Designing a nanobody against a PapB/FocB family regulator

The target is a PapB/FocB family fimbrial expression transcriptional regulator from Edwardsiella: MNENRLSDRKHIDRFLYPGKVPIEHFEMLVELSGIRSKRVIMALERYLVGGEKRKTLCETNAVSLSYFSVKLKQLHNCSVLVMKLCPYYDFSLAKNKNDK

The starting nanobody, numbered sequentially along its chain, is: QVQLVESGGGLVQAGGSLRLSCAASRSLDDFLLIGWYRQAPGKQRELVADIFLVGFTVYADSVKGRFTIARDNAKNTAYLQMNSLKPEDTAVYYCNAILESPLLRELWGQGTQVTVSS

Structure prediction before any mutation:
């Protein structure tokens, strides 16, 4: 295993990592997900964009770990669905970029 | 220091079942994911199954429908239930986990042998 993506897990590229989600990507996922609670959105951003520890940010933002986990799974499901929809779109120019 | 200890391997006839256990030295809530890889002699190590902290599961196509990954947070243990075993499932099975931390540290168990005879 030469490359460092934690391990060479192909599926892991499709999951949202703490601290590794660009802010614009996060904002679009929130929009798609329909999550409305500003408190949980702020917690999710601090986790996915900021890389703060889940337990610490839930304690400081008064968001339960279980509620946070439900909403995190909701964002993940949106991301997975977007990836599954990609073959149905014509990205003829974008295909050469491994796309966005 | 975090440790992963596998158990439950052994010899079983084709069509049989085994359950592997991976005991962690700390709470499973500290891991982003925990799962299993396997390596047969002369082959590359391959993913078998993962379970994420938030409950997502992933399976290799070759084991889908036959293997089930689960975790027991009270016992800090992940389980791989292996049903309908085939000789091609013969391998050393390794527990693997990634800490939920900024460094995303990866941990490996020492492995447990599973042998499926015809």

All structures and outcomes here are computed by a structural model and have not been verified by measurement.

1. The starting nanobody is the first baseline, the best design so far. In its CDR3, Asn96 hydrogen-bonds to target Arg9 and Ile98 rests against target Leu6. What do p.Asn96Leu and p.Ile98Trp do together? They are predicted to weaken binding and are dropped. The model cannot place this mutant reliably. Leucine cannot keep the hydrogen bond and tryptophan may be too bulky, so either could be responsible.

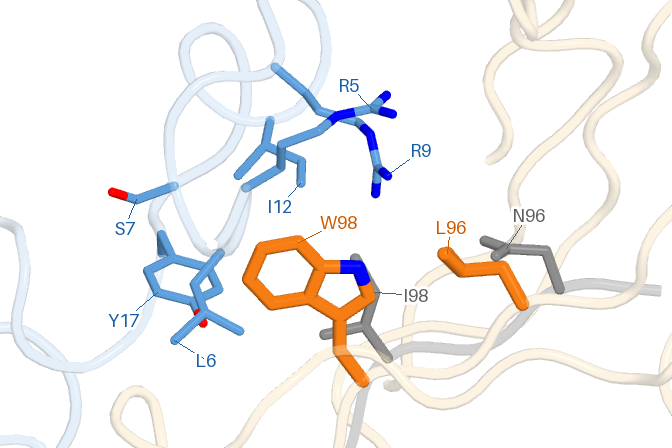
Substitutions p.Asn96Leu and p.Ile98Trp near target Leu6 and Arg9, with old side chains in gray, new ones in orange and target residues in blue. The close-ups each come from a single predicted structure, whose polar contacts are dashed; only those that persist from model to model count as bonds in the text.

2. Binder Phe52, in CDR2, lies against target Phe15. Does adding a hydroxyl through p.Phe52Tyr matter? The mutant ranks about level with the baseline, which stays. The nanobody repositions, but tyrosine still meets Phe15, and the hydroxyl seems to bring no net benefit.

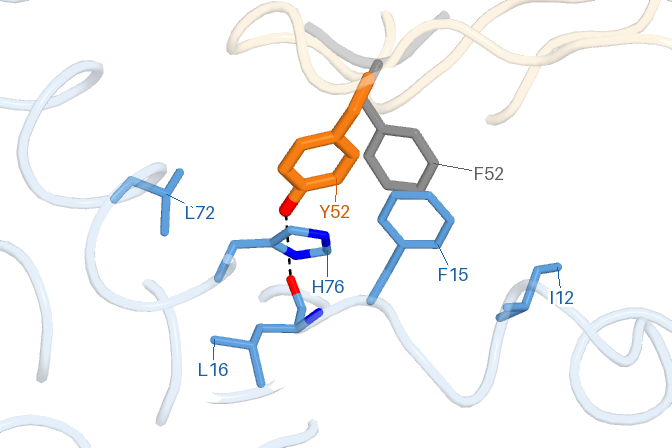
Substitution p.Phe52Tyr with target Phe15, Leu72 and His76.

3. What if that same ring against target Phe15 becomes smaller and more polar, through p.Phe52His? The result is a predicted gain and a new baseline. His52 only grazes target Phe15 and Leu72, and binder Val54 loses Leu72. However, binder Leu33 now reaches target Phe15 and Tyr17, and binder Leu104 reaches target Pro18. The smaller ring may let the neighboring loops settle closer.

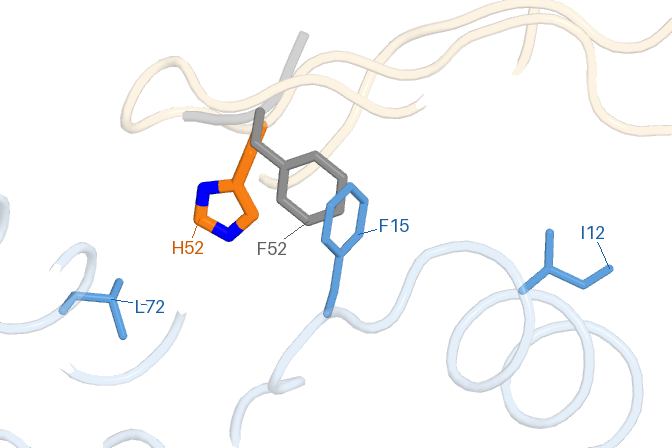
Substitution p.Phe52His with target Ile12, Phe15 and Leu72.

4. In CDR3, Ile98 now leans on target Arg9, while Leu104 covers target Tyr17, Pro18 and Lys20. How do the polar replacements p.Ile98Gln and p.Leu104Lys fare? The mutant underperforms in silico and is set aside. Gln98 hydrogen-bonds to Tyr17, but Lys104 gives up Pro18. The nanobody moves, making new contacts elsewhere while its Leu33 leaves Tyr17. A positive charge beside target Lys20 may be part of the cost.

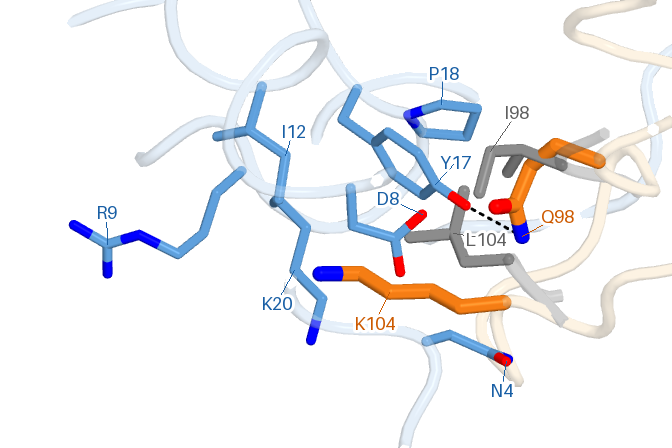
Substitutions p.Ile98Gln and p.Leu104Lys with target Arg9, Tyr17, Pro18 and Lys20.

5. Binder Asn96 and Leu104 keep the contacts described above, and Glu106 touches target Arg5 and forms a salt bridge with target Arg9. What follows from p.Asn96Leu, p.Leu104Phe and p.Glu106Asp? A predicted loss, so the baseline stands. In an altered orientation, Leu96 and Asp106 merely brush target Leu6, and Phe104 retains only target Pro18. Losing the polar links to Arg9 along with contact to target Tyr17 probably outweighs the gains elsewhere.

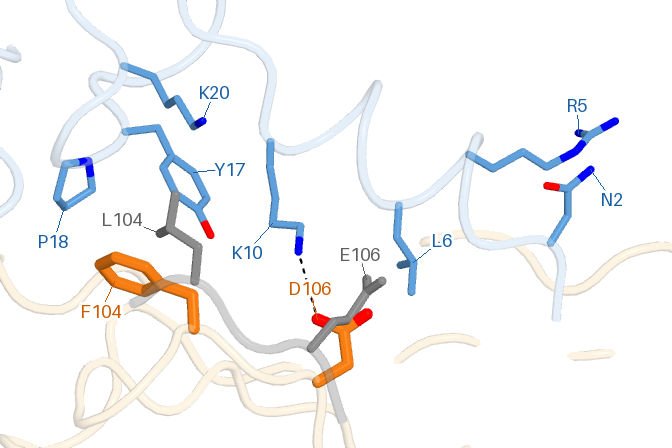
Substitutions p.Leu104Phe and p.Glu106Asp with target Arg5, Leu6, Tyr17 and Pro18.

6. Binder Asp30 in CDR1 skims target Lys55, and in CDR2, Leu53 meets target Arg54 and Val58 meets target Phe15. Glu100 in CDR3 hydrogen-bonds to target Tyr47 and pairs with Arg54. Where do p.Asp30Ser, p.Leu53Arg, p.Val58Phe and p.Glu100Ile lead? The mutant ranks far worse and is discarded, with no dependable binding geometry. Removing two acids and adding an arginine plausibly clashes with this basic patch, though no single substitution can be blamed.

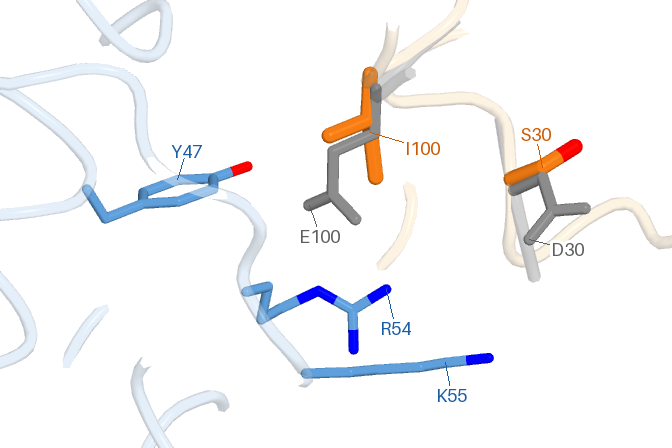
Substitutions p.Asp30Ser and p.Glu100Ile, overlaid on the baseline's pose, with target Tyr47, Arg54 and Lys55.

7. Binder Asp29 in CDR1 makes a backbone hydrogen bond with target Arg54. Asp30, Glu100 and Leu104 still face target Lys55, Tyr47 with Arg54, and the Tyr17 loop, respectively. What about p.Asp29Met, p.Asp30His, p.Glu100Asp and p.Leu104Asp? They are predicted to weaken binding greatly, and none is kept. The model finds no convincing arrangement. Stripping acids from CDR1 or putting a charge against Tyr17 could hurt, whereas Asp100 at least preserves its charge.

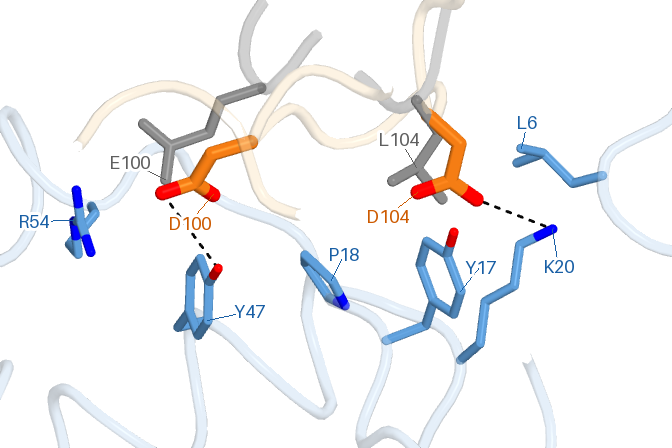
Substitutions p.Glu100Asp and p.Leu104Asp with target Tyr17, Lys20, Tyr47 and Arg54.

8. Binder Asp50 in CDR2 and Asn96 both engage target Arg9, by salt bridge and hydrogen bond, while Ser101 in CDR3 touches target Lys53. How does the interface respond to p.Asp50Arg, p.Asn96Lys and p.Ser101Glu? The mutant ranks worse, leaving the baseline unchanged. Its placement is uncertain, but two added positive charges facing Arg9 suggest repulsion.

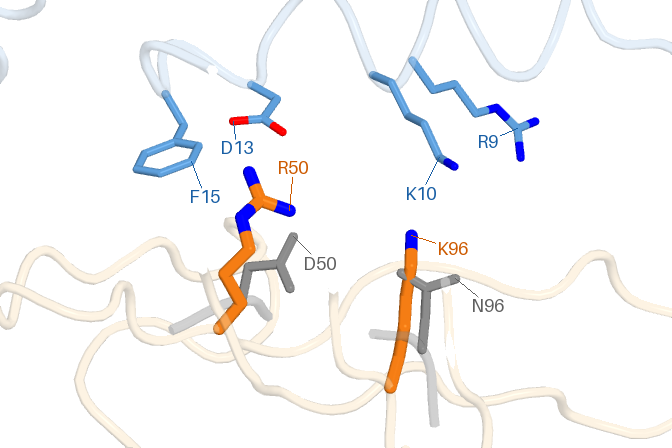
Substitutions p.Asp50Arg and p.Asn96Lys with target Arg9, Lys10 and Asp13.

9. In CDR2, Phe56 contacts target Phe15 and His76, and Val58 contacts Phe15. Binder Glu106 still pairs with target Arg9. What comes of p.Phe56Leu, p.Val58Ile and p.Glu106Gln? The mutant outperforms the baseline in silico and replaces it. Leu56 sits against target Lys73 and His76, Ile58 extends to target Arg14, and binder Val54 recovers target Leu72. Gln106 trades the salt bridge for a hydrogen bond to the backbone of target Arg5. Either a closer aliphatic fit or that new bond could explain the gain.

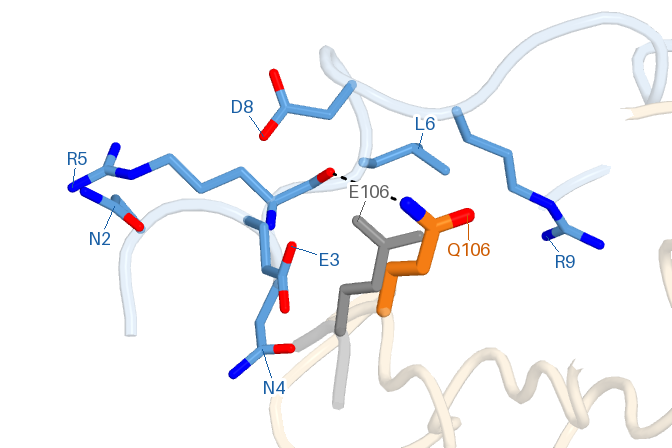
Substitution p.Glu106Gln with target Asn4, Arg5, Leu6 and Arg9.

10. Binder Val54 nestles among Ser69, Leu72 and Lys73 on a target helix. In CDR3, Leu103 touches target Pro18 and Gly51, and Arg105 just reaches target Asn4. What is the effect of p.Val54Tyr, p.Leu103Asp and p.Arg105Gly? A large predicted loss, and all are dropped. The nanobody is displaced, Tyr54 misses Lys73, and neither Asp103 nor Gly105 holds a lasting contact. Tyrosine may be too large for the site, and glycine may loosen the loop.

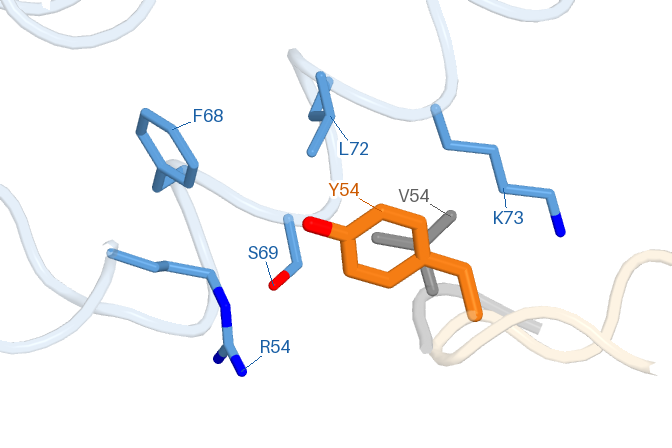
Substitution p.Val54Tyr with target Ser69, Leu72 and Lys73.

11. Leu33 in CDR1 lies against target Phe15 and Tyr17. What does p.Leu33Gln do on its own? It is predicted to weaken binding, so leucine stays. Gln33 keeps both neighbors and adds hydrogen bonds to target His11 and Tyr17. Yet the nanobody reorients, its Asp50 and Ile98 lose target Arg9, and its Leu103 loses target Gly51. The new bonds apparently fail to repay this disruption and the cost of pulling an amide out of water.

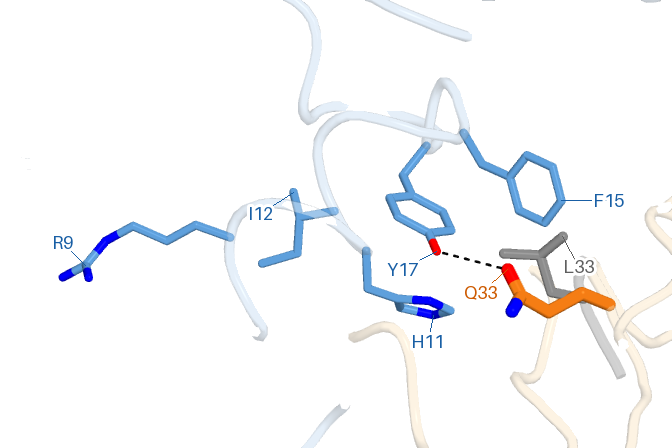
Substitution p.Leu33Gln with target His11, Phe15 and Tyr17.

12. Binder His52 now contacts target Phe15 and His76, and Leu56 contacts target Lys73 and His76. Binder Leu103 rests on target Pro18 and Gly51, and Gln106 bonds to the target's Arg5 backbone. How do p.His52Asn, p.Leu56Phe, p.Leu103Ser and p.Gln106Glu compare? The mutant ranks far worse and is not kept. Asn52 hydrogen-bonds to His76, Phe56 moves to Phe15 and target Val80, and Ser103 has no stable partner. Glu106 regains target Arg9, but binder Asp50 and Ile98 lose it as the nanobody moves. Reversing two of the substitutions from mutant 9 may contribute.

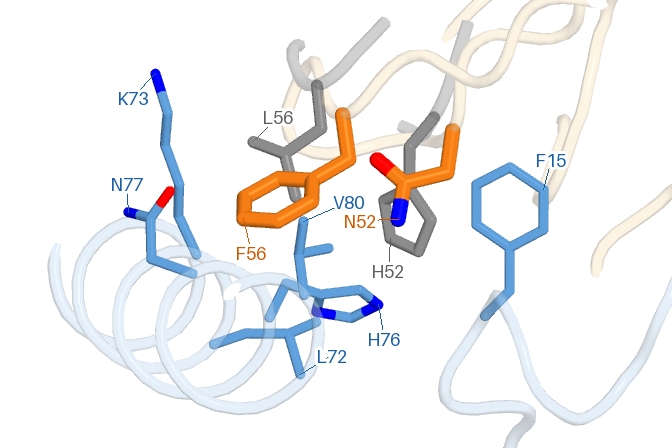
Substitutions p.His52Asn and p.Leu56Phe with target Phe15, Lys73, His76 and Val80.

13. Binder Ile98 touches target Leu6 and Arg9, and Glu100 holds target Tyr47 and Arg54. What happens when p.Ile98Val and p.Glu100Asp shorten both? The pair is predicted to strengthen binding and joins the baseline. Val98 keeps Leu6, and Asp100 keeps the hydrogen bond and salt bridge. Binder Pro102 gains a backbone hydrogen bond with target Lys20 and contact with target Gly51, although binder Leu103 disengages and Leu33 leaves target Tyr17. Shorter side chains may let CDR3 reseat. Asp100 was also in mutant 7, so that loss probably owed more to its companions.

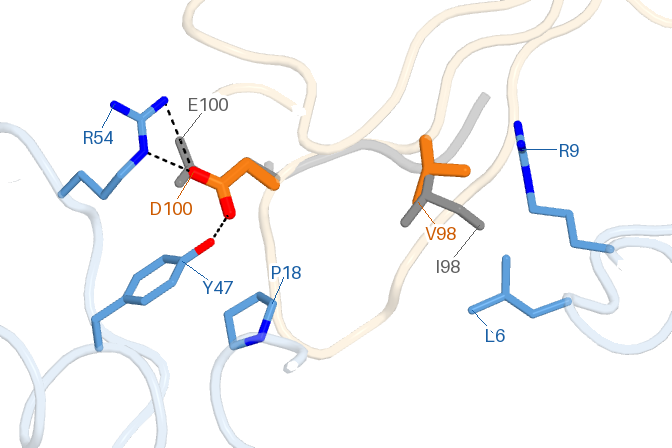
Substitutions p.Ile98Val and p.Glu100Asp with target Leu6, Arg9, Tyr47 and Arg54.

14. Leu32 in CDR1 lies on target Tyr17 and Pro18. In CDR3, Ser101 grazes Pro18, while Asn96 and Leu103 now lack steady partners. What do p.Leu32Ala, p.Asn96Arg, p.Ser101Thr and p.Leu103Ser bring? The mutant ranks better and becomes the baseline. The new side chains only brush the target, at Tyr17, His11, Pro18 and Arg5 respectively, which explains little. Elsewhere, binder His52 gains contact with target His76, and binder Leu104 and Gln106 form backbone-to-backbone hydrogen bonds with target Leu6 and Asn4. The benefit is therefore probably indirect.

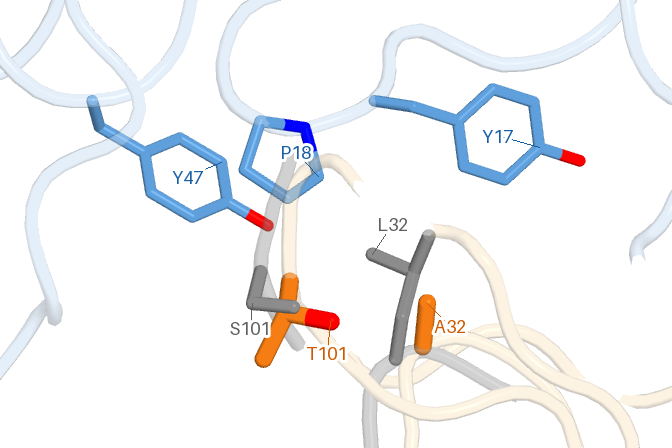
Substitutions p.Leu32Ala and p.Ser101Thr with target Tyr17, Pro18 and Tyr47.

15. Binder Arg105 makes only glancing contact with target Asn4 and Arg5. Does removing its charge through p.Arg105Met change anything? Predicted binding is essentially unchanged, and arginine stays. Met105 settles against Asn4, but this peripheral contact seems to count for little.

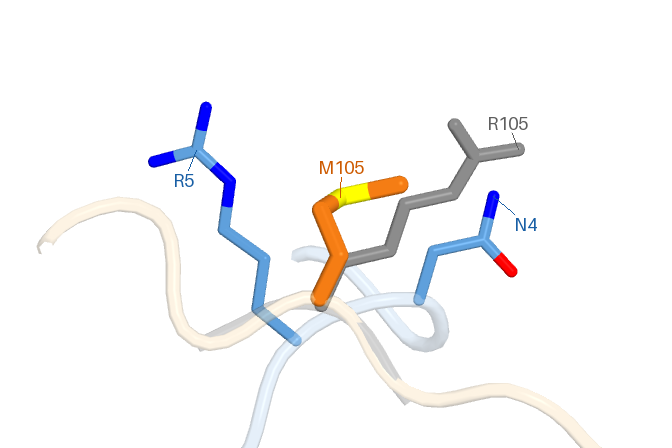
Substitution p.Arg105Met with target Asn4 and Arg5.

16. Binder Asp100 holds target Tyr47 and Arg54, and Arg105 skims target Asn4 and Arg5. Binder Leu104 pairs with the backbone of target Leu6 and fits against Leu6, Tyr17 and Lys20. What results from p.Asp100Phe, p.Leu104Phe and p.Arg105Asn? The mutant underperforms badly in silico and is discarded, with no trustworthy placement on the target. Phe100 can form neither of the acid's polar bonds, and Phe104 may crowd its site, though their effects cannot be separated.

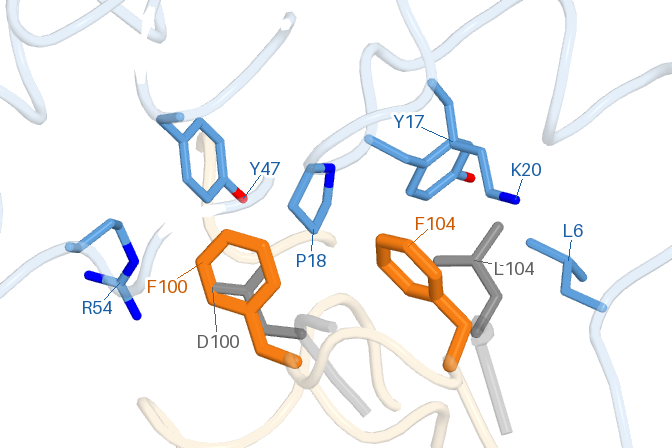
Substitutions p.Asp100Phe and p.Leu104Phe, overlaid on the baseline's pose, with target Leu6, Tyr17, Tyr47 and Arg54.

The best design is mutant 14, which also carries the substitutions from mutants 3, 9 and 13. It ranks far better than the starting nanobody, and its predicted interface is moderately confident. Its sequence is: QVQLVESGGGLVQAGGSLRLSCAASRSLDDFALIGWYRQAPGKQRELVADIHLVGLTIYADSVKGRFTIARDNAKNTAYLQMNSLKPEDTAVYYCRAVLDTPSLRQLWGQGTQVTVSS

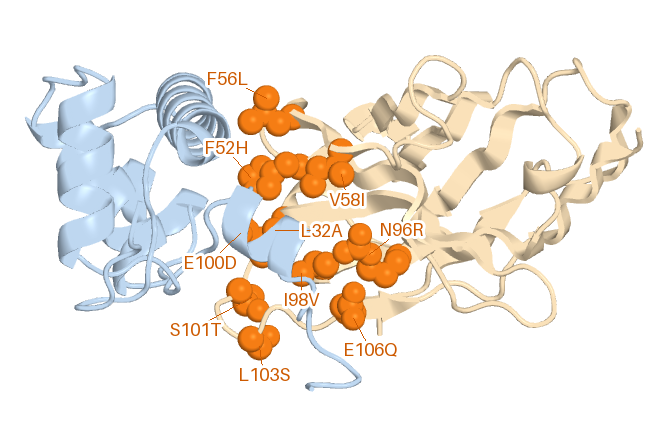
The final complex, with the target in pale blue, the nanobody in pale orange and side chains that differ from the start as orange spheres.

So what does this target want? The predictions favor a short acid at binder position 100, facing target Tyr47 and Arg54, with binder Asp29 and Leu53 also meeting Arg54. They favor moderately sized aliphatic side chains at binder positions 33, 54, 56 and 58, covering the target's Phe15 and Tyr17 and its Leu72 to His76 helix. Histidine suits binder position 52, beside target Phe15 and His76, and binder Asp50 hydrogen-bonds to target His11. In CDR3, the favored arrangement puts Val98 and Leu104 against target Leu6 and Pro102 by target Lys20, while Leu104 and Gln106 pair with the target's N-terminal backbone. The early salt bridges to target Arg9 appear dispensable.

The predictions argue against glutamine at binder position 33. More tentatively, since these substitutions came in groups, they disfavor hydrophobic residues at 100, charged or aromatic ones at 104, large rings at 54 and 98, and arginine at 50 or 53.